The target was large ribosomal subunit protein uL23, from bacterial candidate phyla.

Target sequence: MDYSHVLLSPVVTEKTTSQQAAHKYTFFVHLNANKIEVRKAVEKMYGVAVKAVNFILVLKKVRVVGRGRSITKRPARRKAVVTIDAKQLIDFNKFSKK

Starting antibody Fv (VH and VL, each numbered sequentially): VH: QVQLVQSGAEVKKPGASVKVSCKASGYDFDFIYMHWVRQAPGQGLEWMGRINPGYGETKYAPRLQDRVTMTRDTSTSTVYMELSSLRSEDTAVYYCASGWYYLLYWGQGTTVTVSS VL: DVVMTQSPLSLPVTLGQPASISCKSSQSLVDDDGYTLLNWFQQRPGQSPRRLIYQISKRDPGVPDRFSGSGSGTDFTLKISRVEAEDVGVYYCLQVYEDLQLFGQGTRLEIK

A model of the two together, with the target as the first chain:
């Protein structure tokens, strides 16, 4: 399994950083990624046990350009919120996309 | 909290079979491999095989493939390892351990003694 | 078949002194993703094995920094910079390759 195909980048915001206290870590993932693929990729990359994966669809953003027409300003993206074992940590500085 | 709790110690005669259980809690049982590893007295760790609890498919170490069978019961989150045609050299502590690529959580071990 | 070979098999060490354990594979075990899934385990007397290090050199949380792993290709090393009484036990390297779990023979660390 190619983990670089599944995990695209960590999502690092003030909110997602605070969620690390609840052992939750957020990644942008490939739109077609399933929960098993995300579990495997995170375990392999970080050596941690994944207890749960929850997906969030981030809707595309559009701009109206006239006459009812629109263009995509930002395509739809998918986030995975990964819950890991309470005794373990993920260091996003160790993320390496190949 | 993740726990792997194994069945109690067993004493068997040569030629018999033994079935050791491993009950998992605290994680999604169906989505992570369960491995079995044994350790004879004074010896190192030997990987016996693993089961995918979601589909029941197995992979066994070649040395043991003719004698080992792994099954699971998803309703009780329990994996079973059965070793047949026991010999004295099968005397060991048998561990279950879970993880896809790594052995992340370990059971407490089950002592199986094979004596005539 | 791939074989993992540890040396030494027995390692008596004086308290406070360094210890070094070698693990060699019969072939390079870099997987399709570019990982070498080489782990080190500690088994204290009467206990289940516990992982110390994964991916050659990455320490698990709670593992003292006196433990370090290094290596590449086929040669890997676990070092303990200053041995303490609690370090007594057996140390195993473990390589994950093609769904197989490949253990070394173990190294028994004892205090002289």
């Amino acid at each position: 399994m190619d983990y670089s195909h599944v995990l695209l980048s960590p999502v690092v915001t003030e909110k997602t950083t605070s969620q690390q206290a609840a052992h939750k870590y957020t990644f942008f993932v490939h739109l077609n990624a399933n929960k098993i693929e995300v579990r495997k990729a995170v375990e392999k990359m970080y050596g941690v046990a994944v207890k749960a994966v929850n997906f969030i669809l981030v809707l595309k953003k559009v701009r109206v350009v006239g006459r009812g027409r629109s263009i995509t300003k930002r395509p739809a993206r998918r986030k995975a919120v990964v819950t890991i074992d309470a005794k373990q940590l993920i260091d996003f500085n160790k993320f390496s996309k190949k | 909290q993740v726990q792997l709790v194994q069945s109690g110690a067993e004493v068997k005669k040569p030629g018999a079979s033994v079935k050791v259980s491993c009950k998992a809690s605290g994680y999604d049982f169906d989505f992570i491999y369960m491995h079995w590893v044994r350790q004879a007295p004074g010896q190192g760790l030997e990987w016996m095989g693993r089961i995918n609890p979601g589909y029941g498919e197995t992979k066994y170490a070649p040395r043991l493939q003719d004698r080992v069978t792994m099954t699971r019961d998803t309703s009780t989150s329990t994996v079973y390892m059965e070793l047949s045609s026991l010999r004295s050299e099968d005397t060991a502590v048998y561990y279950c351990a879970s993880g896809w690529y790594y052995l992340l959580y370990w059971g407490q071990g089950t002592t199986v003694t094979v004596s005539s | 078949d791939v074989v993992m070979t540890q040396s030494p098999l027995s390692l008596p060490v004086t308290l406070g002194q360094p210890a070094s354990i070698s693990c060699k594979s019969s072939q390079s075990l870099v997987d399709d993703d570019g990982y070498t899934l080489l782990n080190w385990f500690q088994q204290r007397p009467g206990q289940s094995p516990r992982r110390l290090i994964y991916q050659i050199s990455k320490r698990d949380p709670g593992v003292p920094d006196r433990f370090s792993g290094s290596g590449s290709g086929t040669d890997f090393t676990l070092k303990i910079s200053r041995v303490e009484a609690e370090d007594v036990g057996v140390y195993y390297c473990l390589q994950v390759y093609e769904d197989l779990q490949l253990f070394g023979q173990g190294t028994r660390l004892e205090i002289k």

All structures and outcomes were computational predictions, and none was tested experimentally.

Variant 1 carried VL p.Lys58Glu, in CDR-L2, where the lysine had grazed target Met45. The edit was predicted to weaken binding greatly relative to the starting design, which remained the incumbent. The variant could not be placed reliably on the target. Charge reversal may have disturbed the local electrostatics, but so slight an original contact did not explain the loss.

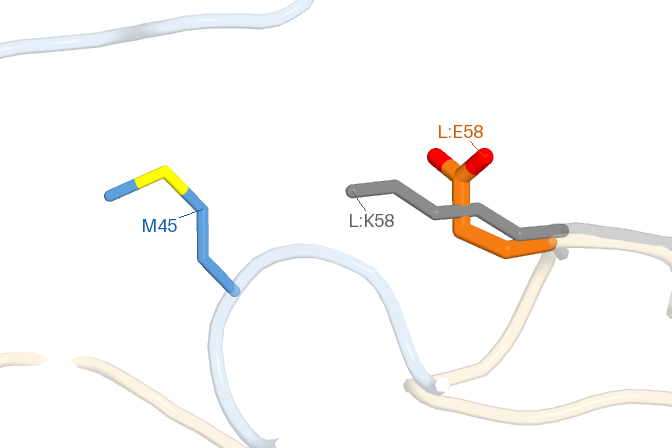
VL p.Lys58Glu near target Met45, overlaid on the earlier pose, with the old side chain gray, the new one orange and target residues blue. In every panel, a dashed line is a polar contact in that particular model; the text follows the consensus of the predictions, so the two can differ.

Variant 2 carried VL p.Leu37Phe, in CDR-L1, where the leucine had rested against target Lys44. Against the target, it performed far worse than the incumbent in the prediction. Its binding geometry was uncertain. The larger, rigid ring may have been difficult to accommodate beside Lys44 in this sequence background.

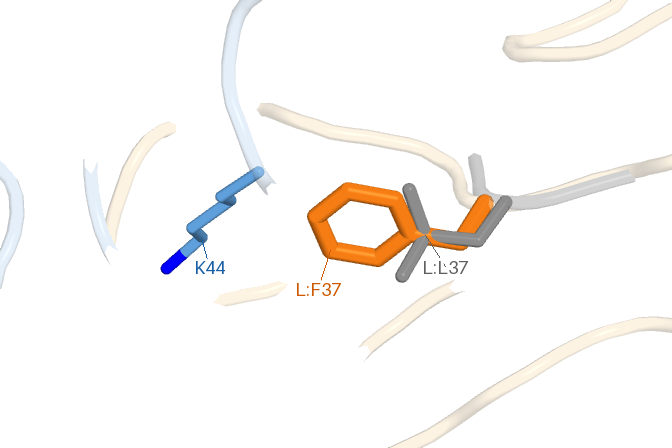
VL p.Leu37Phe beside target Lys44.

Variant 3 combined VH p.Ile32His, VH p.Leu104His and VL p.Asp33Tyr. VH Ile32 (CDR-H1) had brushed target Val50, and VH Leu104 (CDR-H3) had lain against target Glu43, Val48 and Ala49. VL Asp33 (CDR-L1) had formed a salt bridge with target Lys44, touched Tyr3 and sat near the like-charged Asp2. Predicted binding was sharply down versus the incumbent. No dependable complex emerged. Losing the salt bridge or placing polar histidine on a largely nonpolar patch could each have been responsible.

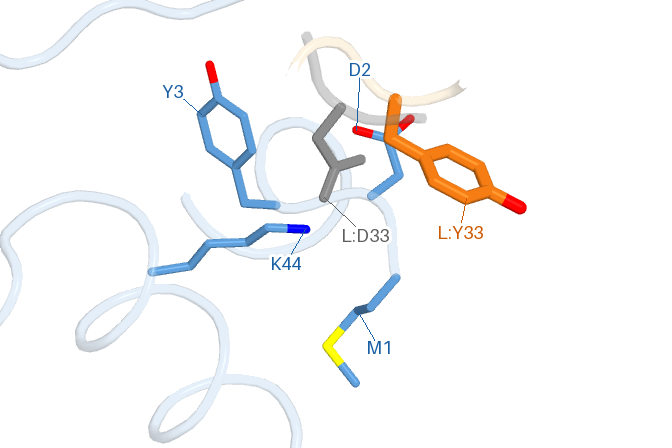
VL p.Asp33Tyr with target Met1, Asp2, Tyr3 and Lys44, overlaid on the earlier pose.

Variant 4 paired VH p.Ile32Pro with VL p.Tyr35Phe. The isoleucine had made only marginal contact with target Val50, while the CDR-L1 tyrosine had leaned on target Lys44 and Met45. The pair was predicted to benefit binding and became the incumbent. VL Phe35 lay against target Tyr3 and Lys44, and VH Pro32 skimmed target Arg39. VH Val2 gained a backbone hydrogen bond to target Asp85. VH Asp28 exchanged its packing against target Arg39 for Ala52 and formed a main-chain hydrogen bond with Lys51, while VH Phe31 lost its close contact with target Ile36 and Arg39. Proline may have reshaped CDR-H1 to meet the target strand, although neither edit was isolated.

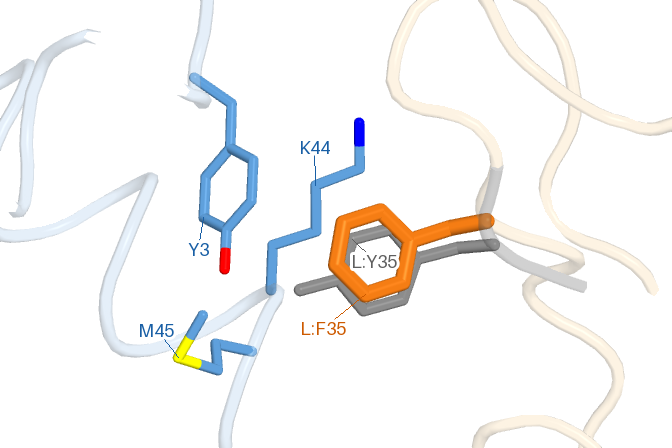
VL p.Tyr35Phe among target Tyr3, Lys44 and Met45.

Variant 5 carried VH p.Tyr105Glu, in CDR-H3, where the tyrosine had contacted target Ala49 and Asp85 and hydrogen-bonded to the latter. The edit strengthened predicted binding and was carried forward. VH Glu105 kept none of those interactions and sat near Asp85, a nominally repulsive arrangement. Elsewhere, VH Val2 settled against target Asp85 and VH Tyr27 against Val50, while VH Trp100 left Ile36. The glutamate's own contacts did not explain the gain, but removing the ring may have let neighboring residues approach more closely.

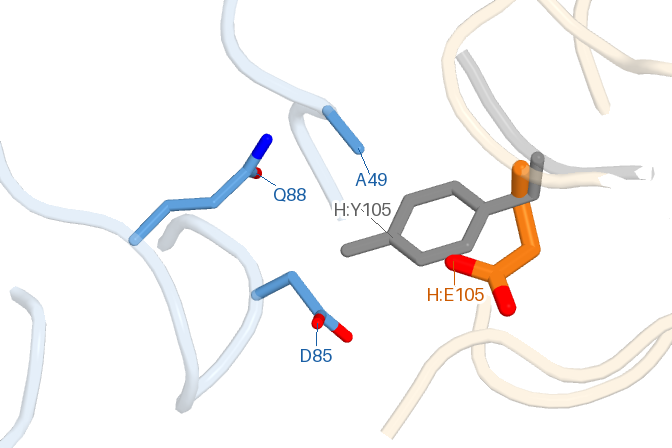
VH p.Tyr105Glu with target Ala49, Asp85 and Gln88.

Variant 6 combined VH p.Tyr27Val, p.Phe31Tyr and p.Leu104Thr. In CDR-H1, Tyr27 had rested on target Val50 and Phe31 had grazed target Arg39, while Leu104 had covered target Glu43, Val48 and Ala49. The variant was computed to perform far worse than the incumbent. VH Val27 only brushed target Val50 and Lys51, VH Thr104 scarcely reached Gly47 and Ala49, and VH Tyr31 stayed peripheral. VH Asp28 and Phe29 lost contact with target Ala52, and the main-chain bond to Lys51 disappeared. The smaller side chains probably left the interface underfilled, which a new salt bridge from VH Asp30 to target Arg39 did not offset.

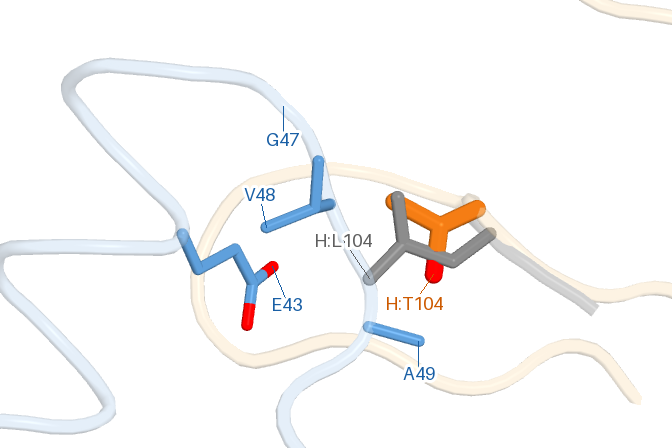
VH p.Leu104Thr with target Glu43, Gly47, Val48 and Ala49.

Variant 7 carried VH p.Asp30Asn, at a CDR-H1 residue whose backbone had hydrogen-bonded to target Arg39. Modelled binding was down versus the incumbent. VH Asn30 had no persistent partner, and the binder shifted, separating VH Val2 from target Asp85, VH Phe29 from Ala52 and VL Leu37 from Lys44. Since asparagine offers the same backbone groups, the aspartate's charge may have helped hold the loop near Arg39.

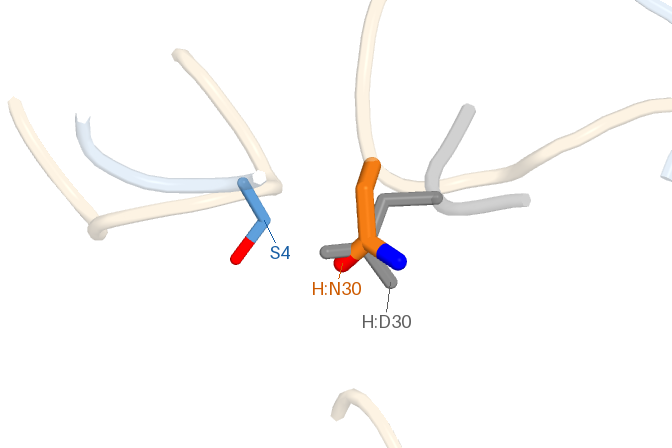
VH p.Asp30Asn with target Ser4, showing the earlier binder overlaid on the new pose.

Variant 8 paired VH p.Tyr27Trp with VL p.Gln55Phe. The tyrosine had contacted target Val50, and the CDR-L2 glutamine had hydrogen-bonded to the backbone of target Lys44 and Met45. Relative to the incumbent, the pair was expected to be strongly detrimental to binding. The Fv found no well-defined position. A phenyl ring cannot replace the glutamine's hydrogen bonds, though crowding by tryptophan may also have contributed.

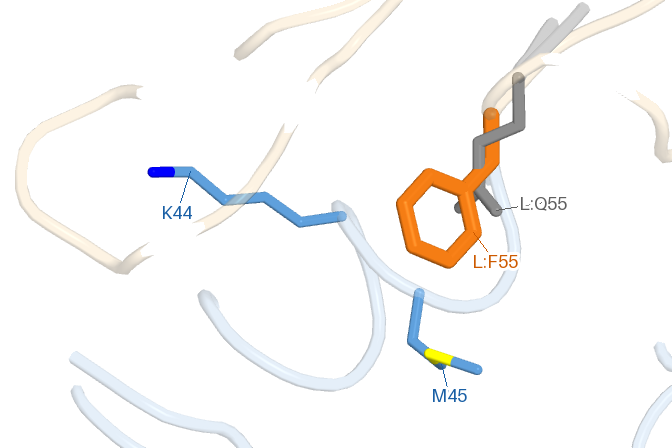
VL p.Gln55Phe beside target Lys44 and Met45.

Variant 9 combined VH p.Asn52Ser, VL p.Leu37Phe and VL p.Lys58Glu. The CDR-H2 asparagine had lacked a stable target contact, the leucine had touched target Lys44, and the lysine had grazed target Met45. Together the edits strengthened predicted binding, and this variant became the incumbent. VL Phe37 lay against target Lys44 and VL Glu58 against Lys94, while VH Ser52 remained unengaged. VL Gln55 gained a hydrogen bond to target Lys94 and VL Pro61 reached Gln88, although VH Tyr102 lost its backbone bond to target Glu43. Glutamate plausibly suited the neighborhood of Lys94 better than lysine did. Both VL edits had fared badly alone in the starting design, so their effect apparently depended on each other, on the serine or on the edits adopted since.

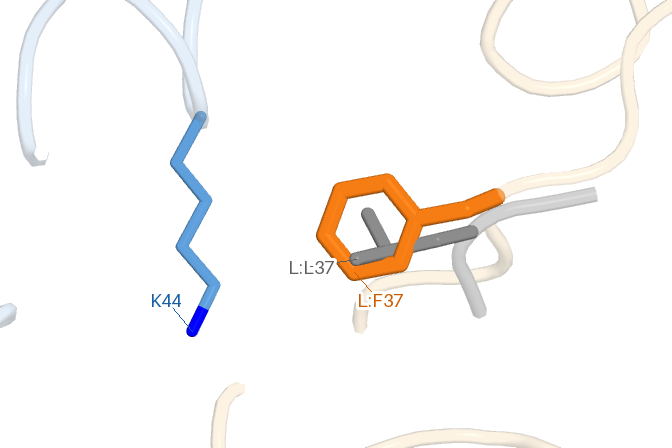
VL p.Leu37Phe beside target Lys44.

Variant 10 carried VL p.Glu98Gly, at a CDR-L3 position without lasting target contact. It performed on par with the incumbent in the prediction and was not retained. Glycine likewise made no steady contact, suggesting that this side chain contributed little to recognition.

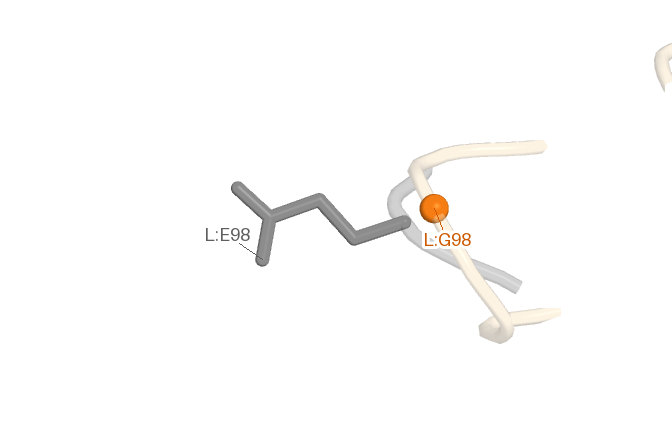
VL p.Glu98Gly, with no target residue near enough to be drawn.

Variant 11 paired VH p.Gly99Tyr and p.Tyr101Trp, both in CDR-H3. The glycine had just reached target Glu43, while the tyrosine had contacted target Lys40, Glu43 and Lys44 and made a backbone hydrogen bond to Glu43. Computed binding was far down versus the incumbent. No trustworthy arrangement was obtained. Enlarging both residues may have overcrowded a loop that closely followed the target helix.

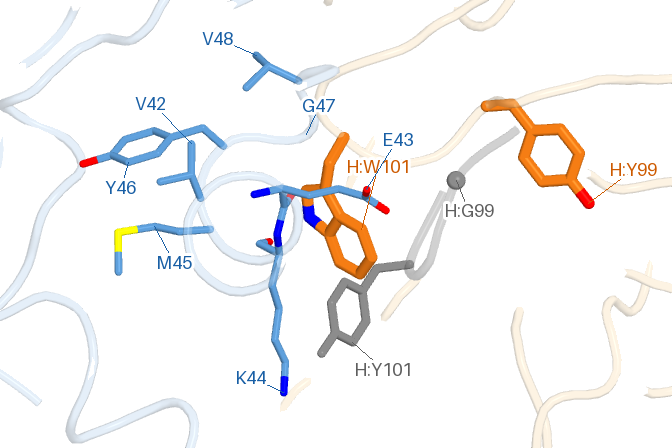
VH p.Tyr101Trp and p.Gly99Tyr with target Val42 to Val48, overlaid on the earlier pose.

Variant 12 combined VH p.Asp30Thr, VH p.Tyr102Leu and VL p.Glu58Arg. VH Asp30 had bonded through its backbone to target Arg39, and VL Glu58 had touched target Lys94. VH Tyr102 (CDR-H3) had lain along target Glu43, Lys44 and Gly47, hydrogen-bonding to the Lys44 backbone. The combination was predicted to be highly detrimental relative to the incumbent. Its placement was unresolved. Possible causes included loss of the aspartate's charge, loss of the tyrosine's ring and hydroxyl, and repulsion between arginine and Lys94.

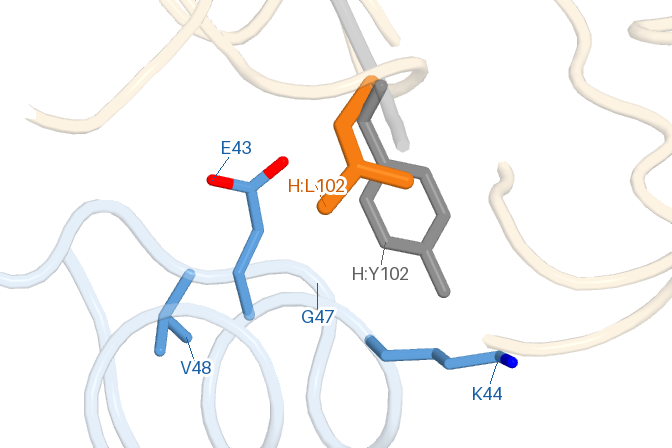
VH p.Tyr102Leu with target Glu43, Lys44, Gly47 and Val48, overlaid on the earlier pose.

Variant 13 paired VH p.Tyr101Phe with VL p.Glu58Asn. The tyrosine had spanned target Lys40, Glu43 and Lys44, and the glutamate had adjoined target Lys94. The edits greatly weakened predicted binding. The complex was too uncertain for contacts to be assigned. Removal of either a hydroxyl or a negative charge near target lysines might have mattered.

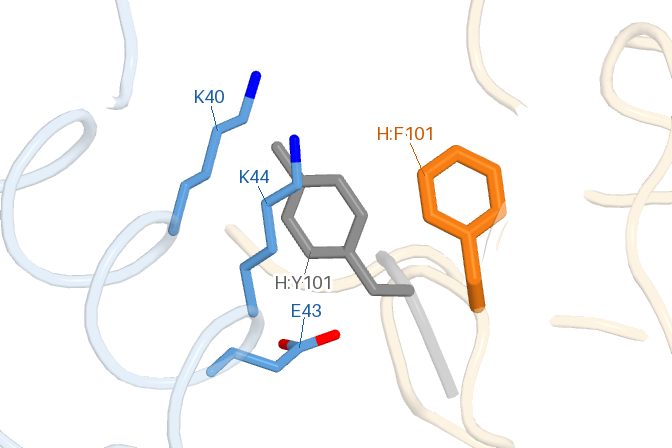
VH p.Tyr101Phe with target Lys40, Glu43 and Lys44, overlaid on the earlier pose.

Variant 14 combined VH p.Gly99Arg, VH p.Tyr101Asn and VL p.Asp31Asn. The glycine had skimmed target Glu43, the tyrosine had covered Lys40, Glu43 and Lys44, and the CDR-L1 aspartate had formed a salt bridge with Lys44. Against the target, the variant was modelled as performing far worse than the incumbent. It had no reliable binding mode. Added bulk at VH 99, loss of the ring and loss of the ion pair were all plausible causes.

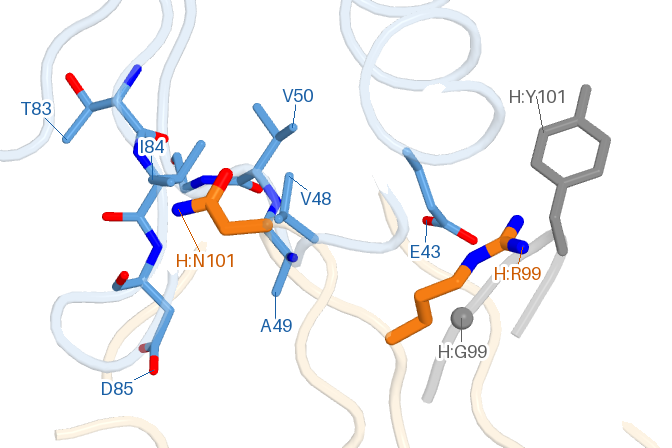
VH p.Tyr101Asn and p.Gly99Arg with target Glu43, Val48 to Lys51 and Thr83 to Asp85, overlaid on the earlier pose.

Variant 15 carried VL p.Tyr54Trp, at a framework residue that had contacted target Tyr46 and Gly47 and hydrogen-bonded to the Tyr46 backbone. Predicted binding was essentially flat, and the incumbent stood. Tryptophan extended the contact to target Met45 but lacked the hydrogen bond, and VL Gln55 lost its bond to target Lys94. The added surface may have roughly balanced these polar losses.

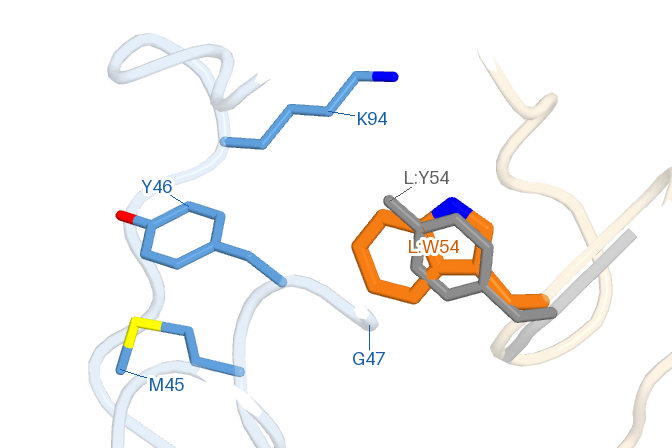
VL p.Tyr54Trp with target Met45, Tyr46, Gly47 and Lys94.

Variant 16 carried VL p.Pro61Leu, in CDR-L2, where the proline had rested against target Gln88 and Leu89. The edit was expected to be about neutral for binding and was not adopted. Leucine touched the same residues, suggesting that either nonpolar side chain sufficed.

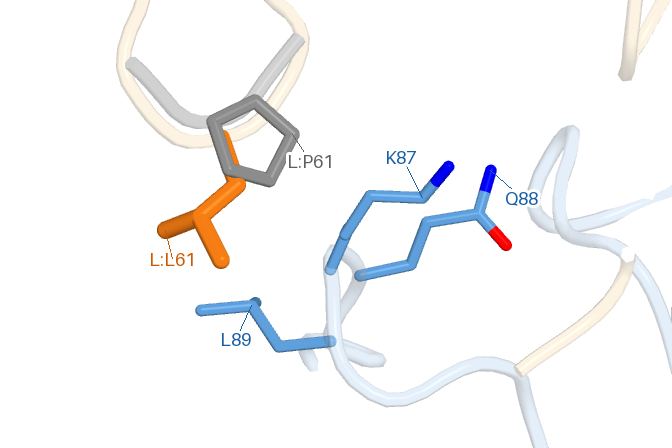
VL p.Pro61Leu with target Lys87, Gln88 and Leu89.

Variant 17 paired VH p.Pro32Leu and p.Tyr101Phe. The proline had lightly touched target Arg39 and Glu43, and the tyrosine had contacted target Lys40, Glu43 and Lys44. The pair weakened predicted binding substantially. VH Phe101 kept Lys40, Lys44 and the backbone bond to Glu43, but no longer packed against the glutamate. VH Leu32 disengaged and the binder shifted, with VH Asp28 leaving target Ala52 and VH Phe29 leaving Arg39 and Val50. Proline may have been holding CDR-H1 in shape, although a role for the tyrosine hydroxyl could not be excluded.

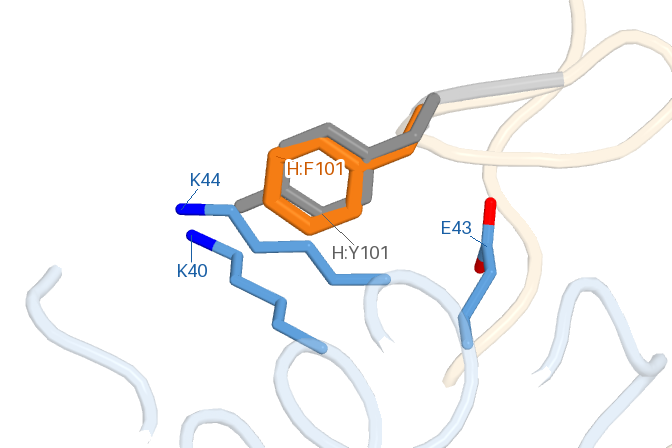
VH p.Tyr101Phe with target Lys40, Glu43 and Lys44.

Variant 9 was therefore the best design, with a confidently modelled interface and far better predicted binding than the start. It carried VH p.Ile32Pro, p.Asn52Ser and p.Tyr105Glu, and VL p.Tyr35Phe, p.Leu37Phe and p.Lys58Glu.

Final sequence: VH: QVQLVQSGAEVKKPGASVKVSCKASGYDFDFPYMHWVRQAPGQGLEWMGRISPGYGETKYAPRLQDRVTMTRDTSTSTVYMELSSLRSEDTAVYYCASGWYYLLEWGQGTTVTVSS VL: DVVMTQSPLSLPVTLGQPASISCKSSQSLVDDDGFTFLNWFQQRPGQSPRRLIYQISERDPGVPDRFSGSGSGTDFTLKISRVEAEDVGVYYCLQVYEDLQLFGQGTRLEIK

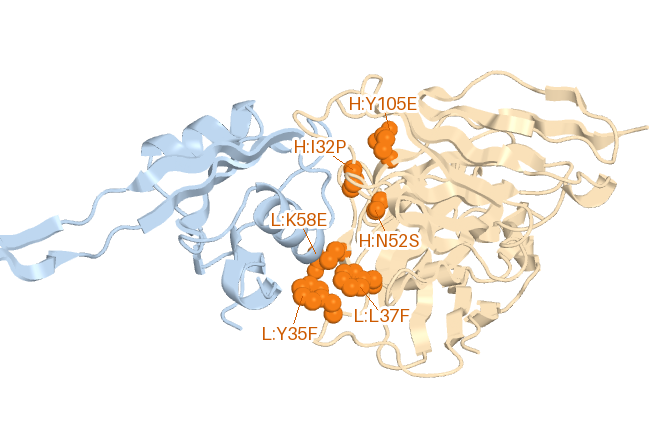
The final complex, with the target pale blue, the binder pale orange and side chains differing from the start as orange spheres.

The predictions favored a binder that enclosed the target helix from Arg39 to Tyr46 and followed the adjoining loop and strand. Aromatic VH Trp100, Tyr101 and Tyr102 covered the helix around Glu43, with nonpolar VH Leu104 on Val48 and Ala49. Target Lys44 was paired with acidic VL Asp31 and Asp33 and flanked by the rings of VL Phe35 and Phe37. Hydrogen-bond donors at VL Arg51, Tyr54 and Gln55 met the target backbone from Lys44 to Gly47. In CDR-H1, the favored arrangement placed VH Asp28 and Phe29 along the target strand, kept Asp30 acidic near Arg39 and had proline at position 32. Glutamate was preferred to tyrosine at VH 105, and appeared to suit VL 58 only in the later background, while VL 54, 61 and 98 tolerated the replacements tried.

The predictions argued against neutralizing VH Asp30. They also disfavored variants that enlarged VH Gly99, replaced VH Tyr27, Tyr101, Tyr102 or Leu104, or removed VL Gln55 or the acids facing target Lys44, although those edits were tested only in combination.